# Substitutions in a minibinder against a Robiginitalea STAS/SEC14 domain protein

The target was a STAS/SEC14 domain-containing protein from Robiginitalea, possibly a single domain of the full protein. The site was largely helical, with hydrophobic side chains bordered by charged ones. The binder was a 65-residue miniprotein that met it with two helices. All structures and binding outcomes described here were computed rather than measured.

Target sequence: MTGTELETTFITEYQLEIGTFRFYKNLVIGKVHEGQAISLDDVLPVIAIGIEFYNAQQPAVYLSDREFSYSLDPTLHLEAHKLFPFLLGYGAVVYNELNLRIARLEQRFLPCPSGIFTSMEEGLAWAQKLIEGHAHSRPHR

Starting binder: MTPQEKEDERIFYELVGERAAAARDYLNALETGDKKIIEEAKANFLRWMKIFGDHPDDVERRRAQ

Co-folded model of the target and the binder:
Amino acid sequence: MTGTELETTFITEYQLEIGTFRFYKNLVIGKVHEGQAISLDDVLPVIAIGIEFYNAQQPAVYLSDREFSYSLDPTLHLEAHKLFPFLLGYGAVVYNELNLRIARLEQRFLPCPSGIFTSMEEGLAWAQKLIEGHAHSRPHR
Amino acid sequence: MTPQEKEDERIFYELVGERAAAARDYLNALETGDKKIIEEAKANFLRWMKIFGDHPDDVERRRAQ
């Protein structure tokens, strides 16, 4: 029995046309289907769900679980940030060198803290640090 | 906090509320599967998202003036 607890409580899972999105208290894990070409219209439902669950007052980390290969224009991240500017961080979990190189390119367009990981365990640990760091922020005068 | 800063914060949270209501309407519309209902709710959602998006960007525009 470990003394470590998971800070993320699972809320629900959405099966959207572009992929599977799992929503937790302060975390979204998205897995886009193989071969998708992601547009802003494709991500609008995910943004809408995020607004409902987090409502600007409950910050969240997004982890892209890149088991499959898909494409998007990297500037999409700038547009998505304008629509949901409360993201604590964006992480990409990659399992091959092609997806690693793609994630590095995308990282240049991310206006929030970002990271690239080779295991979900590493991505989750990173997300936990961001969530804990935000919660530790104190009101002061 | 100045009175102006208090008013700006009040407006911000009011916009957050309107944005959340529009998002819920859009999600509800998606569940109907009705293209007309979906398109109307999406248009309204994007209108509120654009209003909210313009609010943060307006600070830079005002500084430039």
């Amino acid at each position: 029995m470990t003394g470590t607890e998971l800070e993320t409580t699972f809320i629900t899972e959405y099966q959207l046309e572009i992929g599977t999105f799992r929503f937790y208290k302060n975390l979204v894990i998205g897995k886009v289907h193989e071969g998708q070409a992601i547009s802003l219209d494709d991500v609008l439902p995910v943004i809408a769900i995020g607004i409902e669950f987090y409502n600007a007052q409950q910050p969240a980390v997004y982890l892209s679980d890149r088991e499959f290969s898909y494409s998007l224009d990297p500037t999409l991240h700038l547009e998505a940030h304008k629509l949901f500017p409360f993201l604590l961080g964006y992480g990409a979990v990659v399992y091959n060198e092609l997806n690693l190189r793609i994630a590095r390119l995308e990282q240049r367009f991310l206006p929030c803290p970002s990271g690239i990981f080779t295991s979900m365990e590493e991505g989750l640990a990173w997300a936990q640090k961001l969530i804990e760091g935000h919660a530790h922020s104190r009101p002061h005068r | 906090m100045t009175p102006q800063e208090k008013e700006d914060e009040r407006i911000f949270y009011e916009l957050v509320g309107e944005r959340a209501a529009a998002a819920r309407d859009y999600l509800n519309a998606l569940e109907t599967g009705d293209k007309k209902i979906i398109e109307e709710a999406k248009a309204n959602f994007l209108r509120w998202m654009k209003i909210f998006g313009d609010h943060p960007d307006d600070v830079e525009r005002r500084r430039a003036q």

At the start, binder A23, Y26, L27 and L30 of helix 1 and F45 of helix 2 covered a hydrophobic patch formed by target L44, P45, A48, I49 and I51. Binder R24 and K42 formed salt bridges with target E52 and D41, respectively. Each variant was built on, and compared with, the best design so far, called the baseline. Substitutions always refer to the binder.

## R19M

The R19M form of the binder was predicted to grip the target more tightly. In helix 1, arginine had rested against target I51 and F86 and donated a hydrogen bond to the backbone of target L83. Methionine gave up that bond but kept both hydrophobic contacts, which suggests that this nonpolar surface suited an uncharged chain better. The variant became the baseline.

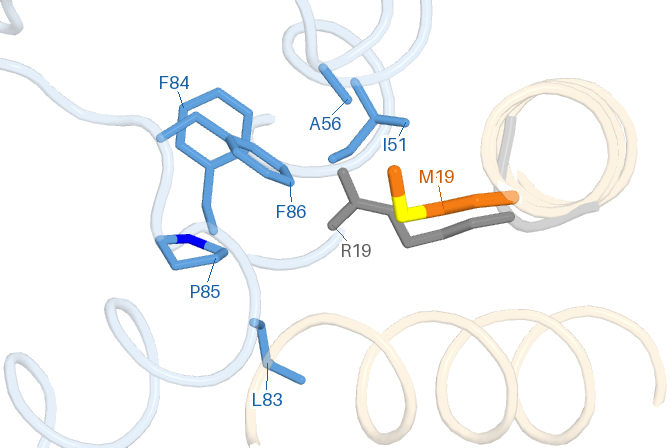
R19M is shown with the old side chain in gray, the new one in orange and target residues, including I51, L83 and F86, in blue. Here and below, any dashes link polar atoms that lie close in one sampled model; the text goes by what most predictions agree on, which may be fewer bonds.

## E9R

The predicted binding of the E9R variant was far weaker than that of the baseline. The helix 1 glutamate had made no lasting contact with the target, yet with arginine the complex could not be modelled reliably. The charge reversal may have mattered, but the contacts offered no explanation. E9 was retained.

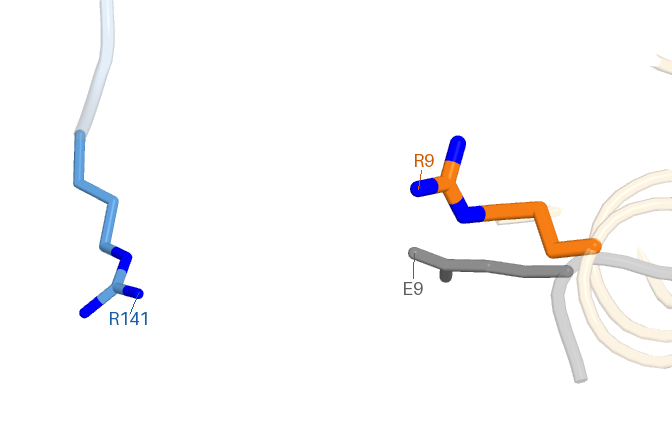
E9R is shown near target R141.

## N44E

The computed outcome of N44E for target engagement was an improvement. Neither asparagine nor glutamate at this helix 2 position touched the target consistently, so the contacts did not account for the gain. Glutamate generally favors a helix more than asparagine does, which may have helped. The substitution was kept.

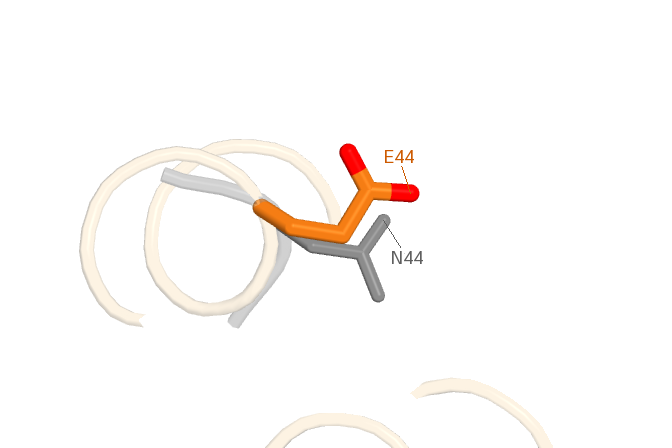
N44E is shown, with no target residue close enough to draw.

## A20L+G53V

The A20L+G53V form was predicted to hold the target more tightly. In helix 1, alanine had only grazed target I51 and E52, whereas leucine lay against target I51, N55 and A56. In helix 2, valine reached target P85, where glycine had contributed no contact. The added nonpolar surface probably outweighed the loss of binder Y13's contact with target Q57 and binder R24's packing against target E52. Both substitutions were carried forward, their separate shares unknown.

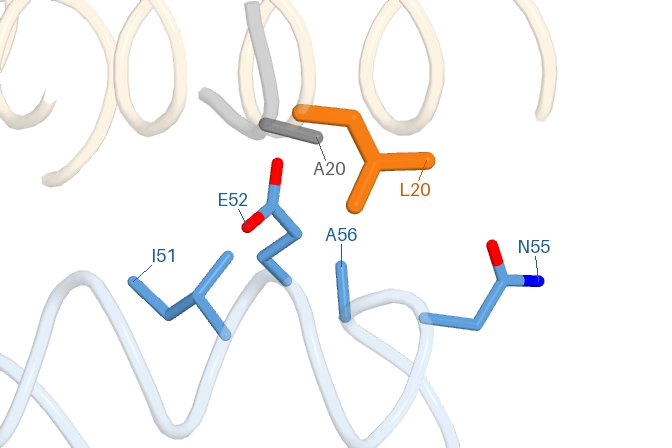
A20L is shown beside target I51, E52, N55 and A56.

## V16Y

For the V16Y variant, modelled binding was weaker than the baseline's. The helix 1 valine had leaned on target Q57, while tyrosine only brushed target I51, Y54 and N55. Binder L20 also lost its contact with target N55, suggesting that the two large side chains competed for space. The baseline was unchanged.

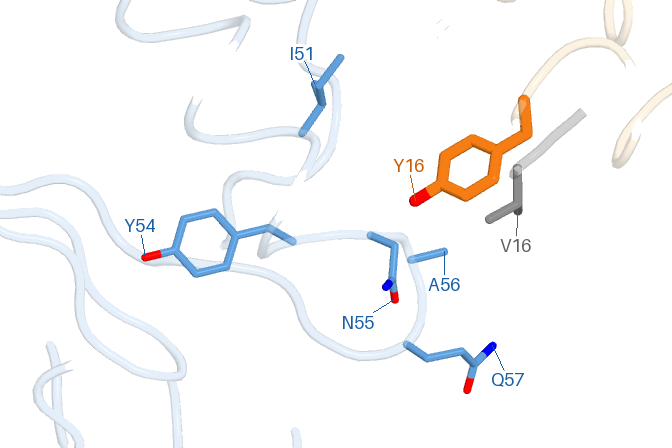
V16Y is shown with target I51, Y54, N55, A56 and Q57.

## Y26Q+L27V+L30I+L46M

The predicted result of Y26Q+L27V+L30I+L46M was a large loss. In the baseline, binder Y26 had covered target L44, P45 and A48; binder L27, target A48 and I49; and binder L30, target P45. From helix 2, binder L46 had met target L44 and L83. The variant yielded no dependable binding arrangement and was discarded. Replacing an aromatic ring with a polar amide, and leucines with β-branched residues, plausibly spoiled the fit, though no single substitution could be blamed.

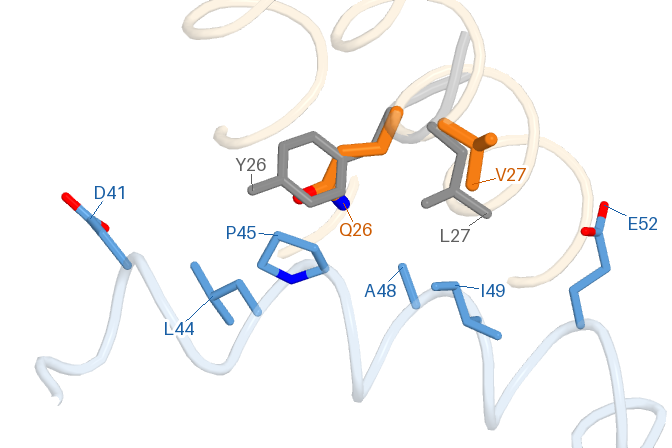
Y26Q and L27V are overlaid on the earlier design's pose, near target L44, P45, A48 and I49.

## M19H+L20V+F52L

The M19H+L20V+F52L form was expected to grip the target far less tightly. Binder M19 and L20 had both contacted target I51, with the leucine extending to target N55 and A56, while binder F52 in helix 2 had met target F86. The variant could not be placed on the target with confidence. Greater polarity at position 19, reduced reach at the others, or both may have been responsible. None was kept.

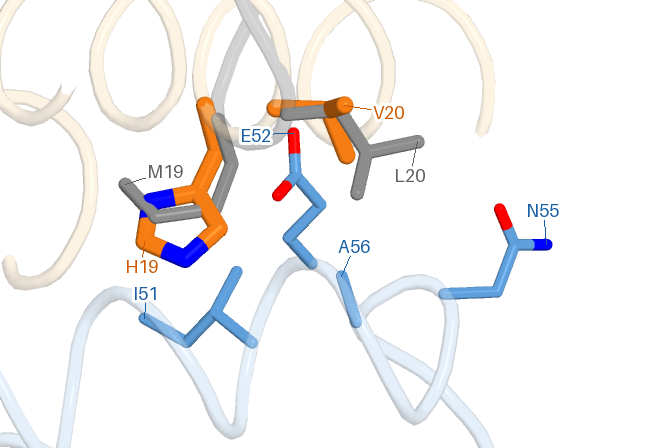
L20V and M19H are superimposed on the earlier design's pose, beside target I51, E52, N55 and A56.

## E14K+V16Y

The E14K+V16Y variant had weaker predicted binding than the baseline. Position 14 in helix 1 stayed out of the interface with either charge. Tyrosine again traded valine's contact with target Q57 for glancing ones, here with target I51, E52 and N55, and binder L20 shifted from target N55 toward E52. Binder L27 gained target P45, while binder M49 lost target I47. The resemblance to V16Y alone pointed to the same crowding, and the pair was set aside.

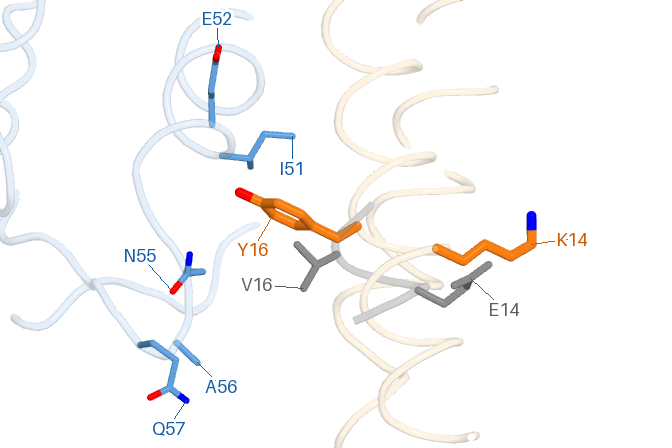
V16Y and E14K are shown with target I51, E52, N55 and Q57.

## D58E

D58E produced essentially no change in computed engagement. It lengthened an acidic side chain in helix 2 that made no persistent target contact before or after. Binder M49 lost its contact with target I47 at no apparent cost. The baseline kept D58.

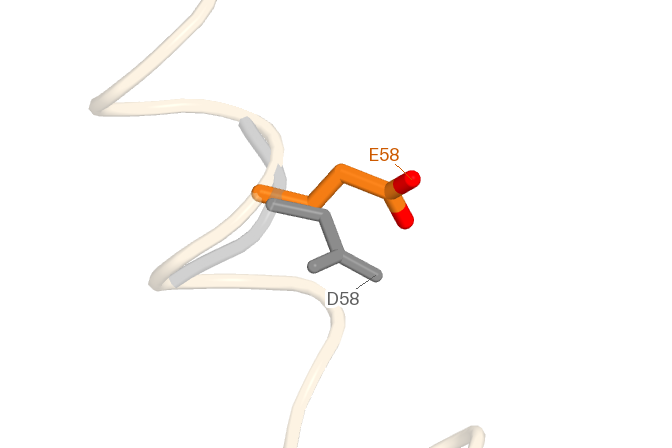
D58E is shown, with no target residue near enough to appear.

## Y26E+L27F+L46M+F52L

The Y26E+L27F+L46M+F52L form was predicted to hold the target far less tightly. It altered binder Y26 and L27, which had covered target L44, P45, A48 and I49, along with binder L46 and F52, which had reached target L44, L83 and F86. No reliable pose emerged, and the variant was dropped. A carboxylate over nonpolar surface and a bulkier ring beside it were plausible causes, but neither was tested alone.

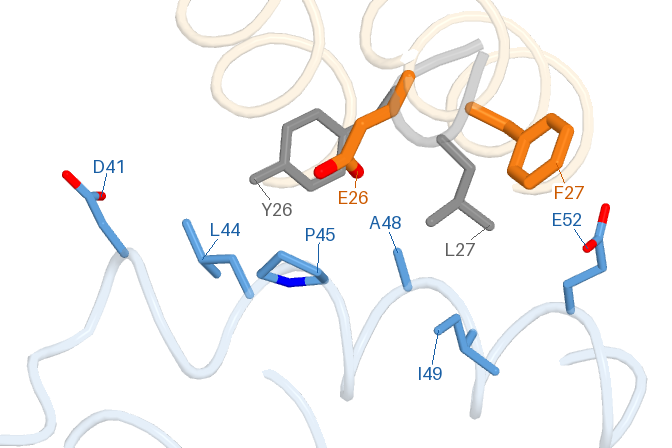
Y26E and L27F are laid onto the earlier design's pose, near target D41, L44, P45, A48 and I49.

## Y13F

The modelled binding of the Y13F variant was on par with the baseline's. Both rings at this helix 1 position only skimmed target Q57, so the hydroxyl apparently contributed little. Binder M49 again lost target I47 without evident penalty. Y13 stayed.

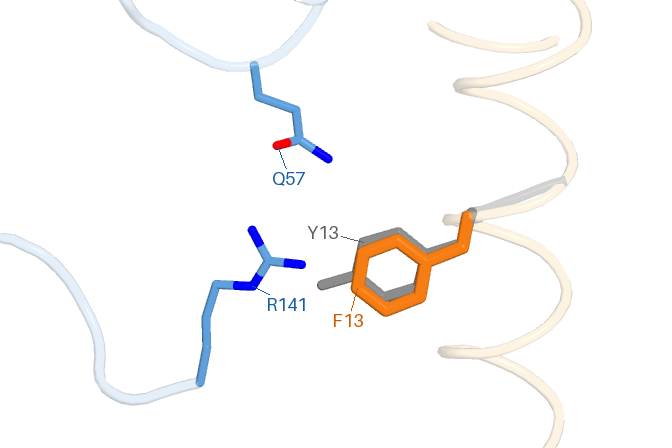
Y13F is shown with target Q57 and R141.

## V16Y+L20A+L46K

The predicted outcome of V16Y+L20A+L46K was an improvement. The binder shifted on the target, and tyrosine left valine's partner, target Q57, to lie against target I51, P85 and F86 and hydrogen-bond to the backbone of target I51 and Y54. Alanine kept only a light touch on target I51. Lysine exchanged leucine's contacts with target L44 and L83 for a salt bridge to target D41, which binder K42 relinquished. Binder F12, Y13 and R24 gained contacts with target P85, F86 and E52, respectively, while binder M49 lost target I47 and I51.

Tyrosine had fared worse in both variants containing L20, so shrinking that neighbor probably made room for the ring, although L46K may also have driven the shift. All three substitutions entered the baseline.

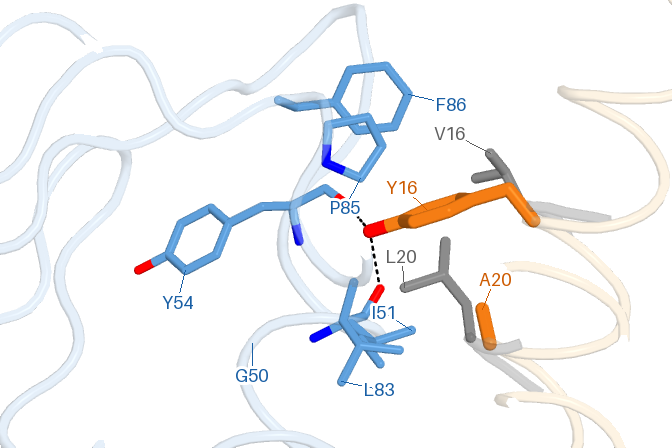
V16Y and L20A are shown with the old binder laid onto the new pose, beside target I51, Y54, P85 and F86.

## F12V+Y16E+M19L+L27I

The F12V+Y16E+M19L+L27I form was predicted to grip far less tightly. Within helix 1, valine lost phenylalanine's contact with target P85, and glutamate kept none of tyrosine's interactions. Leucine still met target I51, and isoleucine retained target A48 and I49 while adding E52. Binder Y13 and F52 lost target F86 and P85, respectively, though binder K46 gained target L44. Removing the rings seemed the likeliest cause, since contact around the target's P85 loop fell away. The variant was rejected.

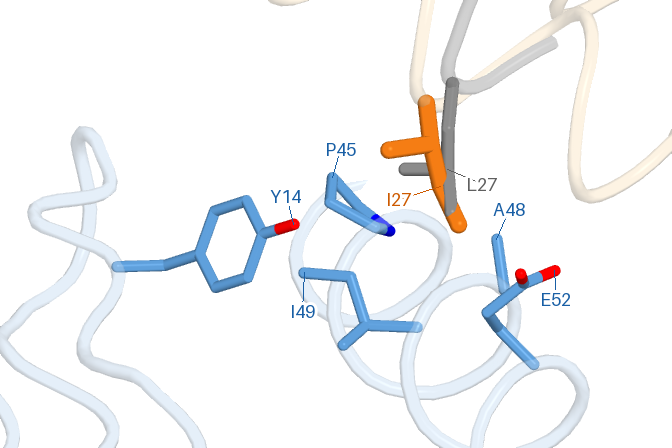
L27I is shown with target P45, A48, I49 and E52.

## F45L+M49A

For the F45L+M49A variant, computed binding was far weaker than the baseline's. In helix 2, phenylalanine had spanned target L44, A48 and I51, but leucine reached only target L44. Methionine had contacted target L44 and L83, whereas alanine merely grazed the latter. Binder M19 gained target L83, but binder F12 and Y13 lost their contacts and Y16 its hydrogen bond to target I51. The smaller side chains probably left the center of the interface underfilled, and neither was kept.

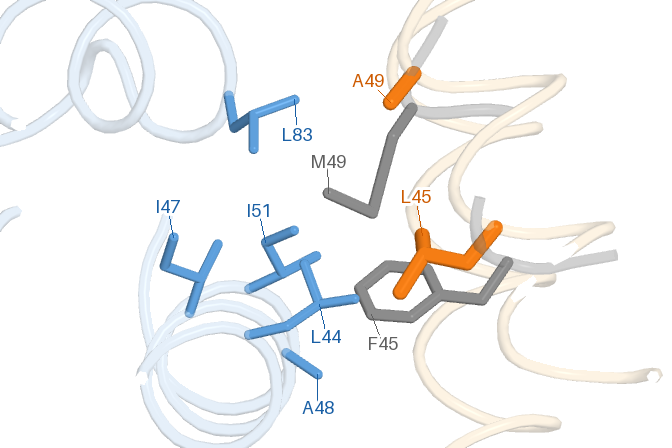
F45L and M49A are shown with target L44, I47, A48, I51 and L83.

## M19I+A20M+K46M+V53E

The modelled effect of M19I+A20M+K46M+V53E was a large loss. Binder M19 had rested on target I51, which binder A20 touched lightly; binder K46 had paired with target D41; and binder V53 had lain against target K82 and L83. The variant had no trustworthy pose and was abandoned. Renewed crowding of binder Y16, removal of the salt bridge, or a charge beside target L83 could each have contributed.

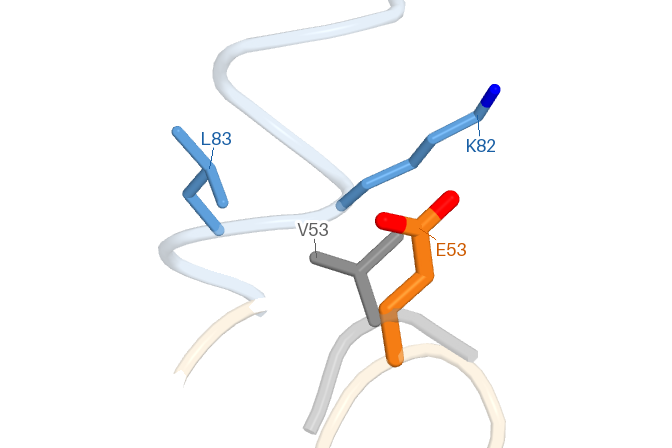
V53E is shown beside target K82 and L83.

## I11T+A21K+F52Y+H55F

The I11T+A21K+F52Y+H55F form was predicted to grip the target more tightly. Positions 11 and 21 in helix 1 and 55 in helix 2 lacked sustained target contact before and after. At position 52, tyrosine met target L83 where phenylalanine had met target P85. Binder M19 also gained target L83, binder K46 gained target L44, and binder K42 recovered its salt bridge to target D41. Meanwhile, binder F12 and Y13 lost their contacts, and Y16 its hydrogen bond to target I51.

Closer engagement of the target's helices apparently compensated for these losses, though no substitution could be credited individually. All four were carried forward.

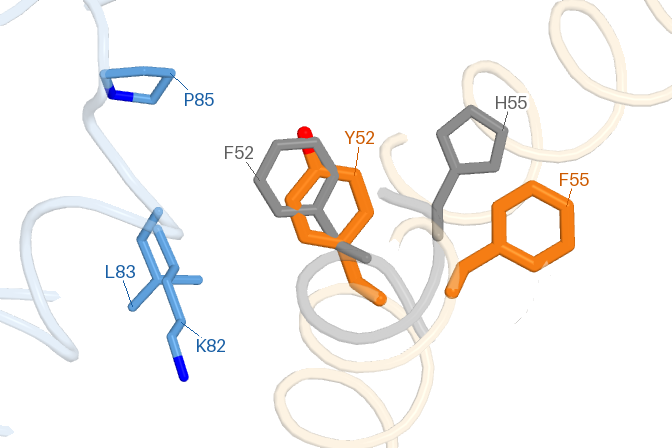
F52Y and H55F are shown with target K82, L83 and P85.

## R24Q

The predicted binding of the R24Q variant was about equal to the baseline's. Arginine in helix 1 had formed a salt bridge with target E52, which glutamine only brushed. That charge pair therefore seemed to add little, as is common where water competes for the charges. R24 remained.

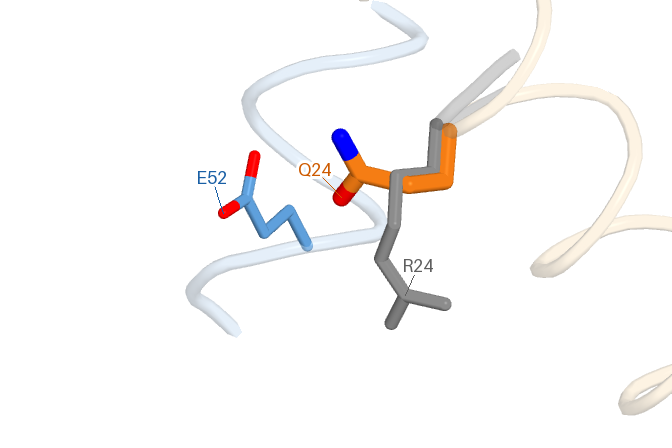
R24Q is shown beside target E52.

## The final design

The best design was the I11T+A21K+F52Y+H55F variant, which had a confidently modelled interface and far stronger predicted binding than the starting binder. In all it carried I11T+V16Y+R19M+A21K+N44E+L46K+F52Y+G53V+H55F, position 20 having returned to alanine.

Final binder: MTPQEKEDERTFYELYGEMAKAARDYLNALETGDKKIIEEAKAEFKRWMKIYVDFPDDVERRRAQ

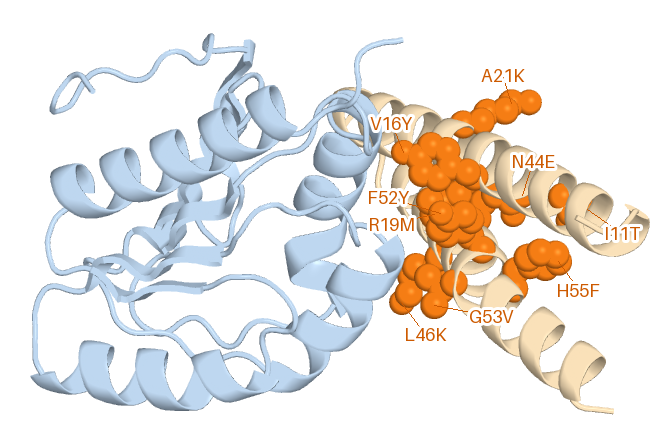
The final complex is shown with the target in pale blue, the binder in pale orange and the side chains that differ from the start as orange spheres.

## What the target wants from a binder

The predictions favored close hydrophobic coverage of target L44, P45, I47, A48, I49, I51 and L83. Binder helix 1 supplied methionine at position 19, a small alanine at 23, tyrosine at 26 and leucines at 27 and 30. Helix 2 supplied the bulky F45 and M49, with Y52 and V53 beside target L83. Of these, only methionine 19 was shown to help on its own.

At the rim, the favored design placed lysines 42 and 46 against target D41, their aliphatic stems lying on target L44. The salt bridge from binder R24 to target E52 appeared dispensable. Outside the interface, the predictions preferred glutamate at positions 9 and 44, for reasons the contacts did not reveal.

The predictions argued against shrinking F45 and M49 together, and against combinations that put polar or acidic residues in place of binder Y16, M19, Y26 or V53. They also disfavored pairing tyrosine 16 with a large residue at 20. That tyrosine entered the design alongside alanine 20 and lysine 46, yet was not among the final design's main contacts, so its value seemed to depend on its neighbors and on the pose.